Shaping a nanobody against an anticodon-binding domain

The target was an anticodon-binding domain-containing protein from Candidatus Uhrbacteria, possibly a single domain of it: MGVLIEHYAGAFPFWLAPAQVRIATVSEAFIPFATTILDQLTDAGIRAELDDSNEKVGKKIRDAATMKVPWTIVIGQKEVDGGDFKVNVFGQTEDVMIAASELVAKAVEASKFPIV

The starting binder was a nanobody, numbered here sequentially and not by an antibody scheme: QVQLVESGGGLVQAGGSLRLSCAASESILNIRFMGWFRQAPGPEREFVATIPLKNDDEYYRNSVKGRFTISRDNAKNTVYLQMNNMKPEDTAVYYCAAIRRDEDDPFMYETYWGQGTQVTVSS

Predicted structure:
Amino acid sequence: MGVLIEHYAGAFPFWLAPAQVRIATVSEAFIPFATTILDQLTDAGIRAELDDSNEKVGKKIRDAATMKVPWTIVIGQKEVDGGDFKVNVFGQTEDVMIAASELVAKAVEASKFPIV
Amino acid sequence: QVQLVESGGGLVQAGGSLRLSCAASESILNIRFMGWFRQAPGPEREFVATIPLKNDDEYYRNSVKGRFTISRDNAKNTVYLQMNNMKPEDTAVYYCAAIRRDEDDPFMYETYWGQGTQVTVSS
């Protein structure tokens, strides 16, 4: 535990993180859709959480970064309409775009224990 | 025991209308949202429309805005989906969903699904 934390600058790698994915909604209107994404992730064994607070999305992203959650996904109109998910990856300045059909598979791949 | 009952599906010509209904069992307490999802051939259910049960802030996927209207009757724990100007791409199994917050985990919701009702739009 301690060695892994130092290696990842005080953050867990995806496969070890207590919360692996945090979903943030732009508004309450997106909670029903976000819940289906949460269910898909948790059904696949991914430790996921939903931030459905009435805060601005920027604050939700900062909160996830403070918690050092590996992936933060924002759910708004574009995602409801079938657009790619914009994934904020902790420690990276650029978001990663993941197709809706690939999200769960990529999360499962990230959760695998690496062979050293 | 059946938790959600959908009805109103069927065959309709392009440009036509259908009205779906979904009654939630009274045993599902503290429903926060009810709504409709649909699944064409393929693995994923896509969002169609939702309405929260405490206010009238209806929400729709863009491809159905102006054509579909969601409404509710809280006395009957029932939601309706009025589908107008239907297109072949609306063909799917339509599922009703009722969503409430999980009592044990504040980050989770419980989702109840209906059995689905087939909607087919012929050209």

No binding was measured; every structure and outcome described came from a predictive model.

The site centred on a helical stretch of the target from Glu28 to Thr42. There Ile31, Pro32, Thr35 and Thr36 offered surface for packing, flanked by acidic Glu28 and Asp39, with Leu50 and Asp52 nearby. The binder covered this region with its CDR loops and framework, and also reached target Gln77, Val80 and Asp81. Each variant was made from, and compared with, the best design so far, called the template.

The first variant changed binder Phe33 to Ile in CDR1 and Tyr109 to Arg in CDR3. Phe33 had rested on target Ile31 and Pro32, while Tyr109 lay against target Ile31, Thr35 and Leu50 and hydrogen-bonded to Asp52. Predicted affinity was lower. Arg109 formed a salt bridge with target Asp52, but neither new residue reached target Ile31, suggesting that the charge pair did not repay the lost packing.

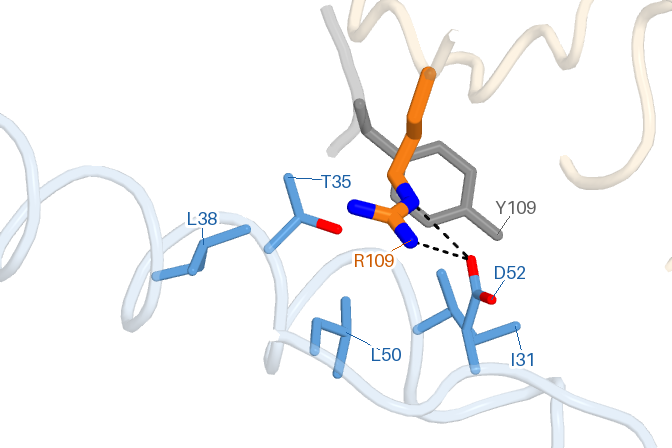
Tyr109 to Arg, with the old side chain gray, the new one orange, and target Ile31, Thr35, Leu38, Leu50 and Asp52 blue. Only one of the repeated predictions is pictured each time, with dashes for its possible hydrogen bonds; some don't hold up in repeat predictions, and the text doesn't count them.

Phe107 to Trp enlarged a CDR3 residue that touched target Glu49 and shared a backbone hydrogen bond with target Leu50. Predicted binding was far weaker. The model could not place the binder reliably; perhaps the larger ring did not fit beside the target strand.

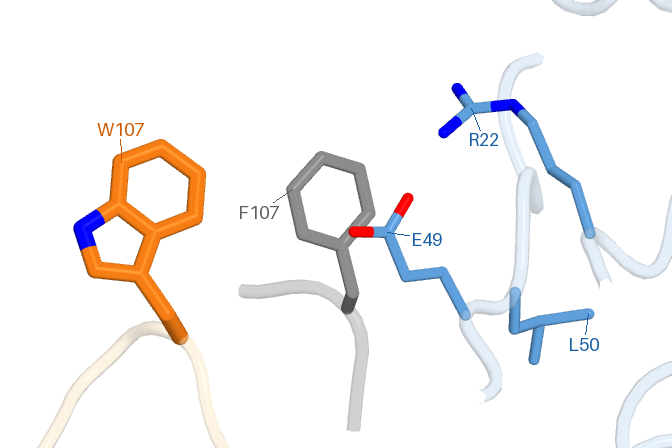
Phe107 to Trp, overlaid on the template's pose, near target Arg22, Glu49 and Leu50.

Phe33 to Gln and Tyr109 to His replaced the two binder rings that met target Ile31. By the model, this variant was much less likely to bind. No dependable complex emerged, possibly because more polar side chains suited that nonpolar patch poorly.

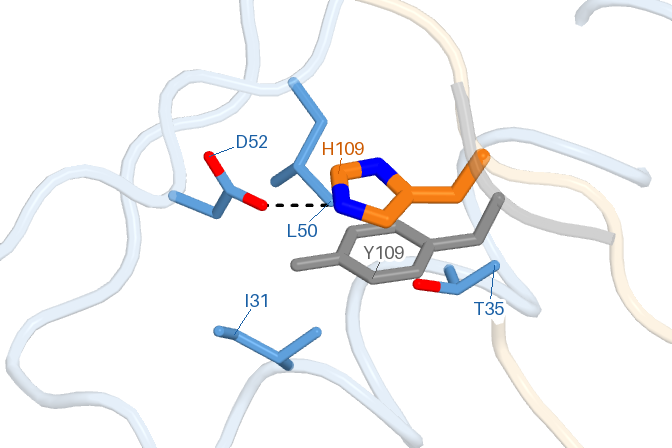
Tyr109 to His beside target Ile31, Thr35, Leu50 and Asp52.

Met108 to Arg altered a CDR3 residue lying against target Leu38. Predicted affinity was far higher, and the variant became the template. Arg108 kept that contact and added a salt bridge to target Asp39 and a hydrogen bond to target Thr42, although binder Thr111 lost its bond to Asp39. Arginine's long stem probably stood in for methionine while its charged tip engaged the polar neighbours.

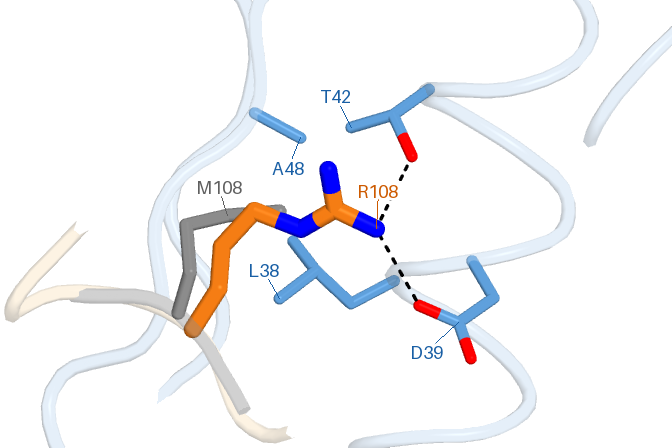
Met108 to Arg with target Leu38, Asp39, Thr42 and Ala48.

Next came Ile99 to Leu and Thr111 to Ile, both in CDR3. Ile99 had touched target Pro32, and Thr111 only grazed target Thr35 and Asp39. Predicted binding was stronger, and both replacements were kept. Leu99 spread over target Ile31, Pro32 and Thr35, and Ile111 settled on Thr35. Fuller nonpolar coverage of the helix was the likely benefit, though neither replacement was tested alone.

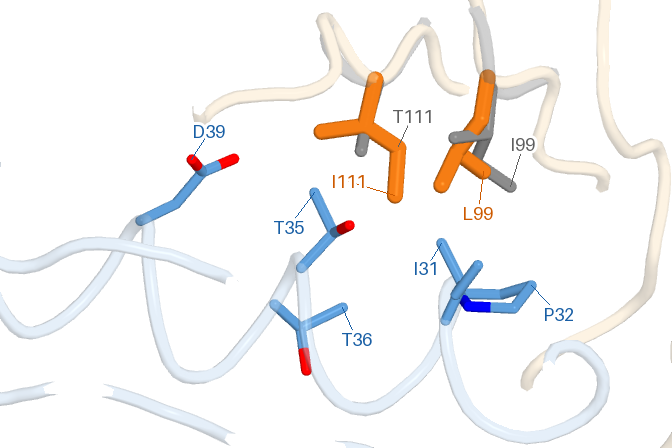
Ile99 to Leu and Thr111 to Ile along target Ile31, Pro32, Thr35, Thr36 and Asp39.

Glu110 to Asp shortened a CDR3 residue with no lasting target contact. Predicted affinity was essentially unchanged, and the template stood. Asp110 also found no partner, as might be expected of a conservative change outside the contact surface.

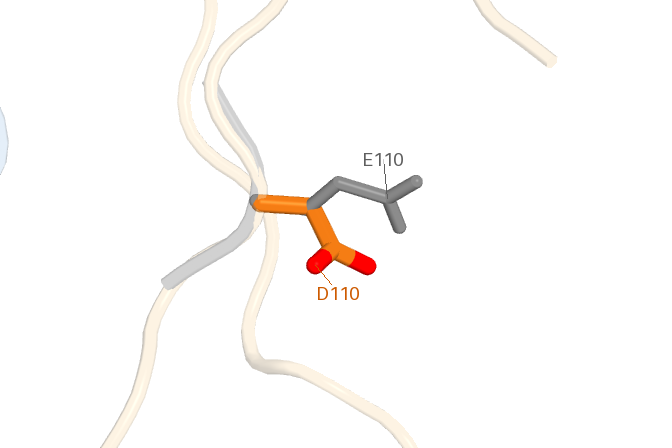
Glu110 to Asp, with no target residue close enough to draw.

Binder Phe33 to Ile was then paired with Tyr109 to Thr. In this template Phe33 touched target Glu28, Ile31 and Pro32, and Tyr109 touched target Ile31, Leu50 and Asp52. The pair gave much weaker predicted binding. Thr109 still hydrogen-bonded to target Asp52, and polar contacts appeared elsewhere, but both positions lost target Ile31. The smaller side chains apparently left too much surface uncovered.

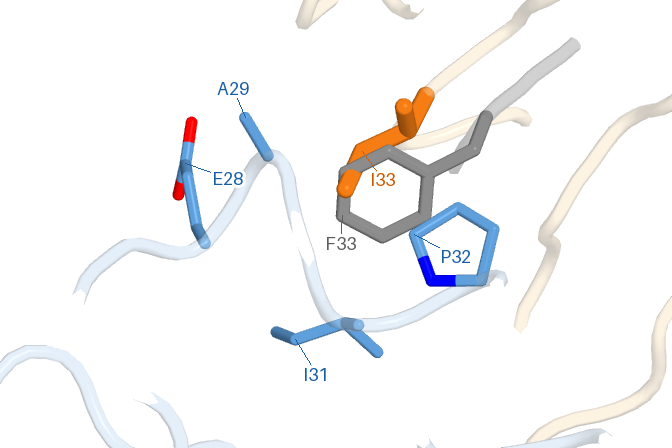
Phe33 to Ile near target Glu28, Ala29, Ile31 and Pro32.

Another variant combined Pro52 to Val in CDR2 with Tyr109 to Trp. The proline had no consistent partner, while the tyrosine met target Ile31, Leu50 and Asp52. The model judged it more likely to bind, making it the new template. Val52 reached target Glu28, and Trp109 kept target Ile31 and the hydrogen bond to Asp52, though not Leu50. Added packing or the broader ring may have helped, even though binder Asp57 now sat near the similarly charged target Glu28.

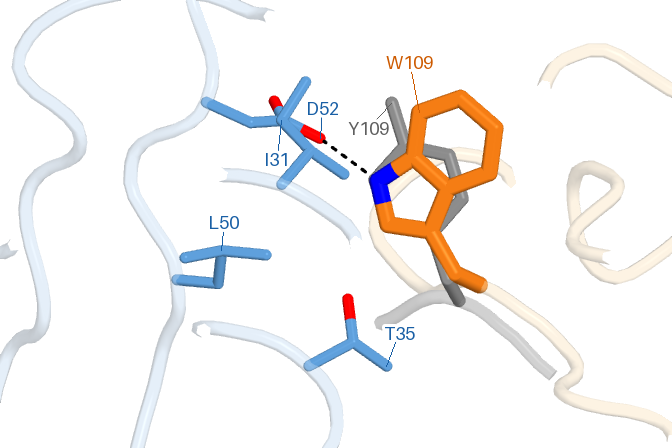
Tyr109 to Trp among target Ile31, Thr35, Leu50 and Asp52.

Phe33 to Val and Asp57 to Asn replaced the binder's ring over target Glu28, Ile31 and Pro32 and its CDR2 acid near Glu28. Predicted affinity was much lower, and the binder's placement became uncertain. Losing the ring plausibly outweighed any relief of charge repulsion.

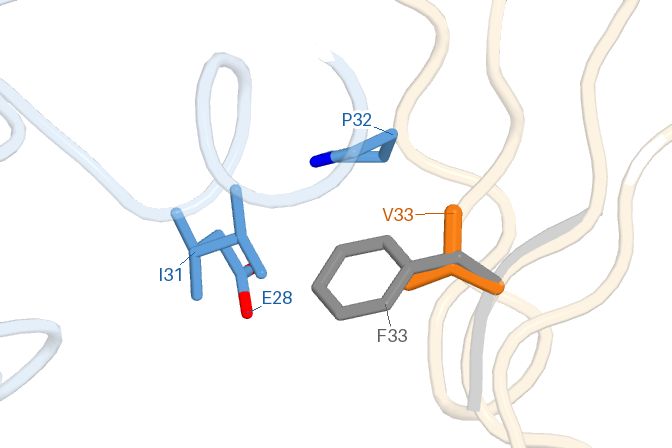
Phe33 to Val, overlaid on the template's pose, with target Glu28, Ile31 and Pro32.

Leu99 to Val and Arg108 to Lys shortened two CDR3 residues. Leu99 covered target Ile31, Pro32 and Thr35, whereas Arg108 by now only brushed target Asp39 and Thr42. Binding was predicted to be far weaker. The binder moved, putting Val99 against target Leu16 and Lys108 loosely by target His7 and Tyr8. The shorter side chains may have been unable to hold it on the helix.

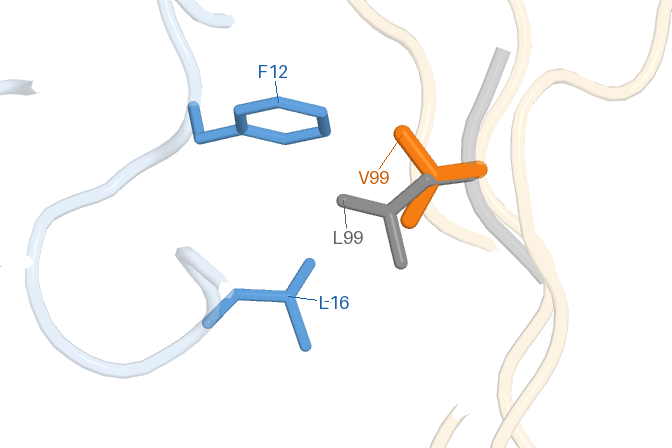
Leu99 to Val, with the old binder overlaid on the new pose, near target Phe12 and Leu16.

Arg32 to Lys in CDR1 and Asn55 to Ser in CDR2 changed two residues in glancing contact with target Glu28. Predicted binding stayed about level, and neither was retained. Lys32 made a salt bridge to target Glu28, while Ser55 had no regular contact. The bridge may have been too exposed to water to add much.

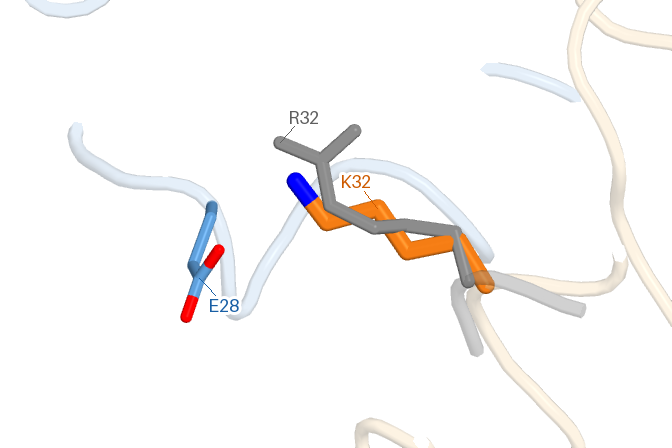
Arg32 to Lys beside target Glu28.

Lys54 to Asp reversed the charge of a CDR2 residue with no persistent target contact. The variant was far less likely to bind, by the model, which settled on no clear arrangement. Direct contacts did not explain this; repulsion from the acidic site or an altered loop shape might.

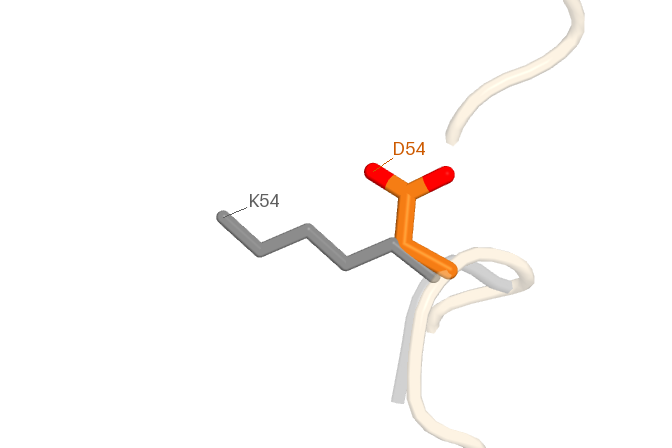
Lys54 to Asp, overlaid on the template's pose, with no target residue close enough to draw.

Arg101 to Lys and Ile111 to Met followed in CDR3. Arg101 had formed a salt bridge with target Asp52, and Ile111 sat on target Thr35 and Thr36. Predicted affinity came out far lower. Lys101 kept the bridge, but the binder shifted and Met111 only skimmed the helix, hinting that looser packing contributed.

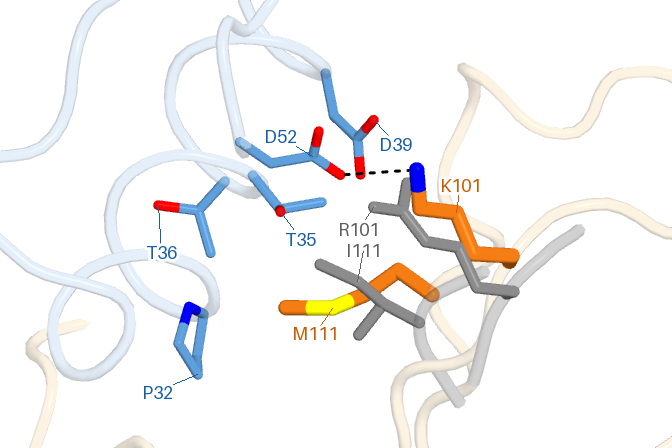
Ile111 to Met and Arg101 to Lys with target Pro32, Thr35, Thr36, Asp39 and Asp52.

Asp105 to Asn neutralised a CDR3 residue that had no stable partner on the target. The model found binding about as likely as before, so the template remained. Asn105 made no regular contact either, suggesting that this charge mattered little.

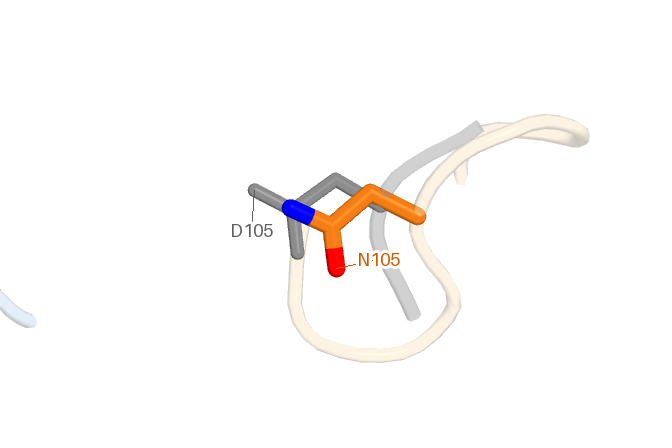
Asp105 to Asn, with no target residue within drawing range.

Ile111 to Phe put a ring at the binder position facing target Thr35 and Thr36. Predicted binding was much weaker. Phe111 touched the same threonines, so the contacts gave no explanation, though a bulky flat ring may have fitted less well than a compact branched chain.

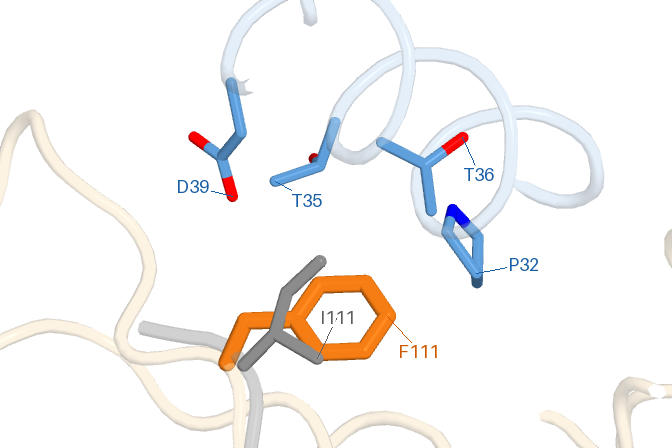
Ile111 to Phe against target Pro32, Thr35, Thr36 and Asp39.

Binder Arg32 to Lys was also tried with Phe33 to His. Arg32 had grazed target Glu28, and Phe33 covered target Glu28, Ile31 and Pro32. The result was a much lower predicted affinity. His33 kept those neighbours, while Lys32 held none. Since Lys32 had been tolerated alongside Ser55, the smaller, more polar histidine ring was the likelier cause.

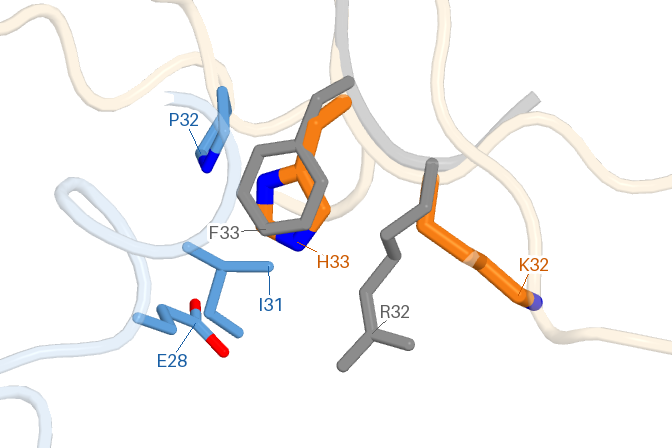
Phe33 to His and Arg32 to Lys near target Glu28, Ile31 and Pro32.

Arg32 to Ile and Trp109 to Tyr altered the binder's light contact with target Glu28 and its ring against target Ile31 and Asp52. By the model, binding was far less likely, and no trustworthy complex formed. Tyrosine had served in earlier templates, so losing a positive charge near the acidic site may have mattered, although that was not isolated.

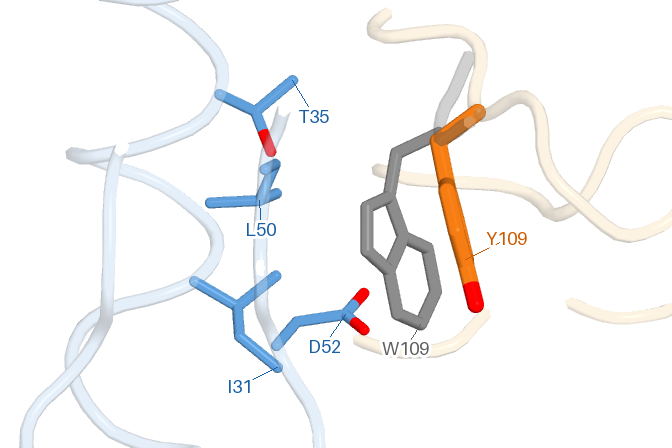
Trp109 to Tyr, overlaid on the template's pose, with target Ile31, Thr35, Leu50 and Asp52.

Arg32 to Leu and Leu99 to Ser replaced the binder's arginine by target Glu28 and its leucine over target Ile31, Pro32 and Thr35. Predicted binding was far weaker, with the binder's position unresolved. Serine could hardly supply leucine's nonpolar surface, and the lost charge may have added to the cost.

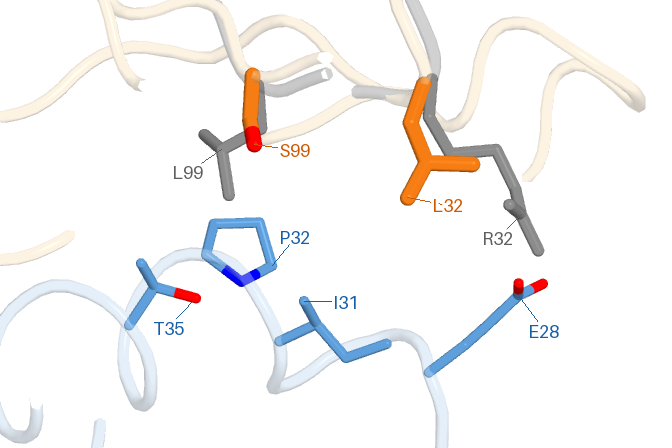
Leu99 to Ser and Arg32 to Leu, overlaid on the template's pose, with target Glu28, Ile31, Pro32 and Thr35.

The best design overall carried Pro52 to Val, Ile99 to Leu, Met108 to Arg, Tyr109 to Trp and Thr111 to Ile, and its predicted affinity was far higher than at the start. Its sequence was: QVQLVESGGGLVQAGGSLRLSCAASESILNIRFMGWFRQAPGPEREFVATIVLKNDDEYYRNSVKGRFTISRDNAKNTVYLQMNNMKPEDTAVYYCAALRRDEDDPFRWEIYWGQGTQVTVSS

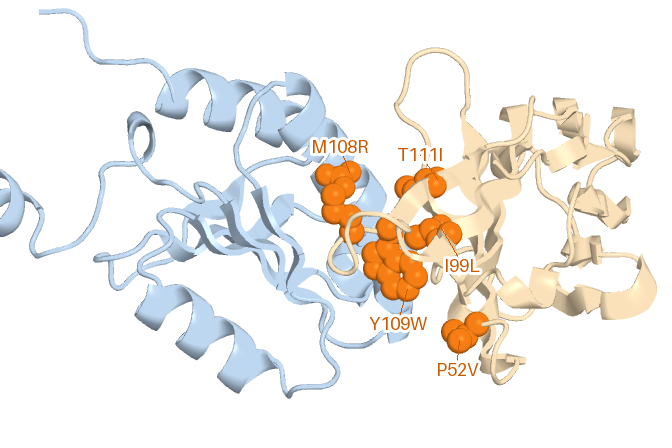
The final complex, with the target pale blue, the binder pale orange and side chains that differ from the start as orange spheres.

The predictions favored a closely fitted nonpolar cover over target Ile31, Pro32, Thr35 and Thr36. On the binder, that meant phenylalanine at 33, leucine at 99, isoleucine at 111 and, at 109, a large aromatic able to hydrogen-bond to target Asp52. Tryptophan did best there, in company with valine at binder position 52. Binder Phe37, Phe47, Arg61, Asn62 and Trp113 supplied framework contacts but were never varied.

Around that core, the predictions favored positive binder residues for an acidic rim. Arg101 paired with target Asp52, Lys54 mattered without a direct contact, and Arg108 gave a large predicted gain near target Asp39, although its contacts later faded. They disfavored an acid at binder position 54 and bulkier rings at 107 or 111. On the less direct evidence of paired replacements, they also disfavored nonpolar residues at 32 and smaller or more polar side chains at 33, 99 and 109.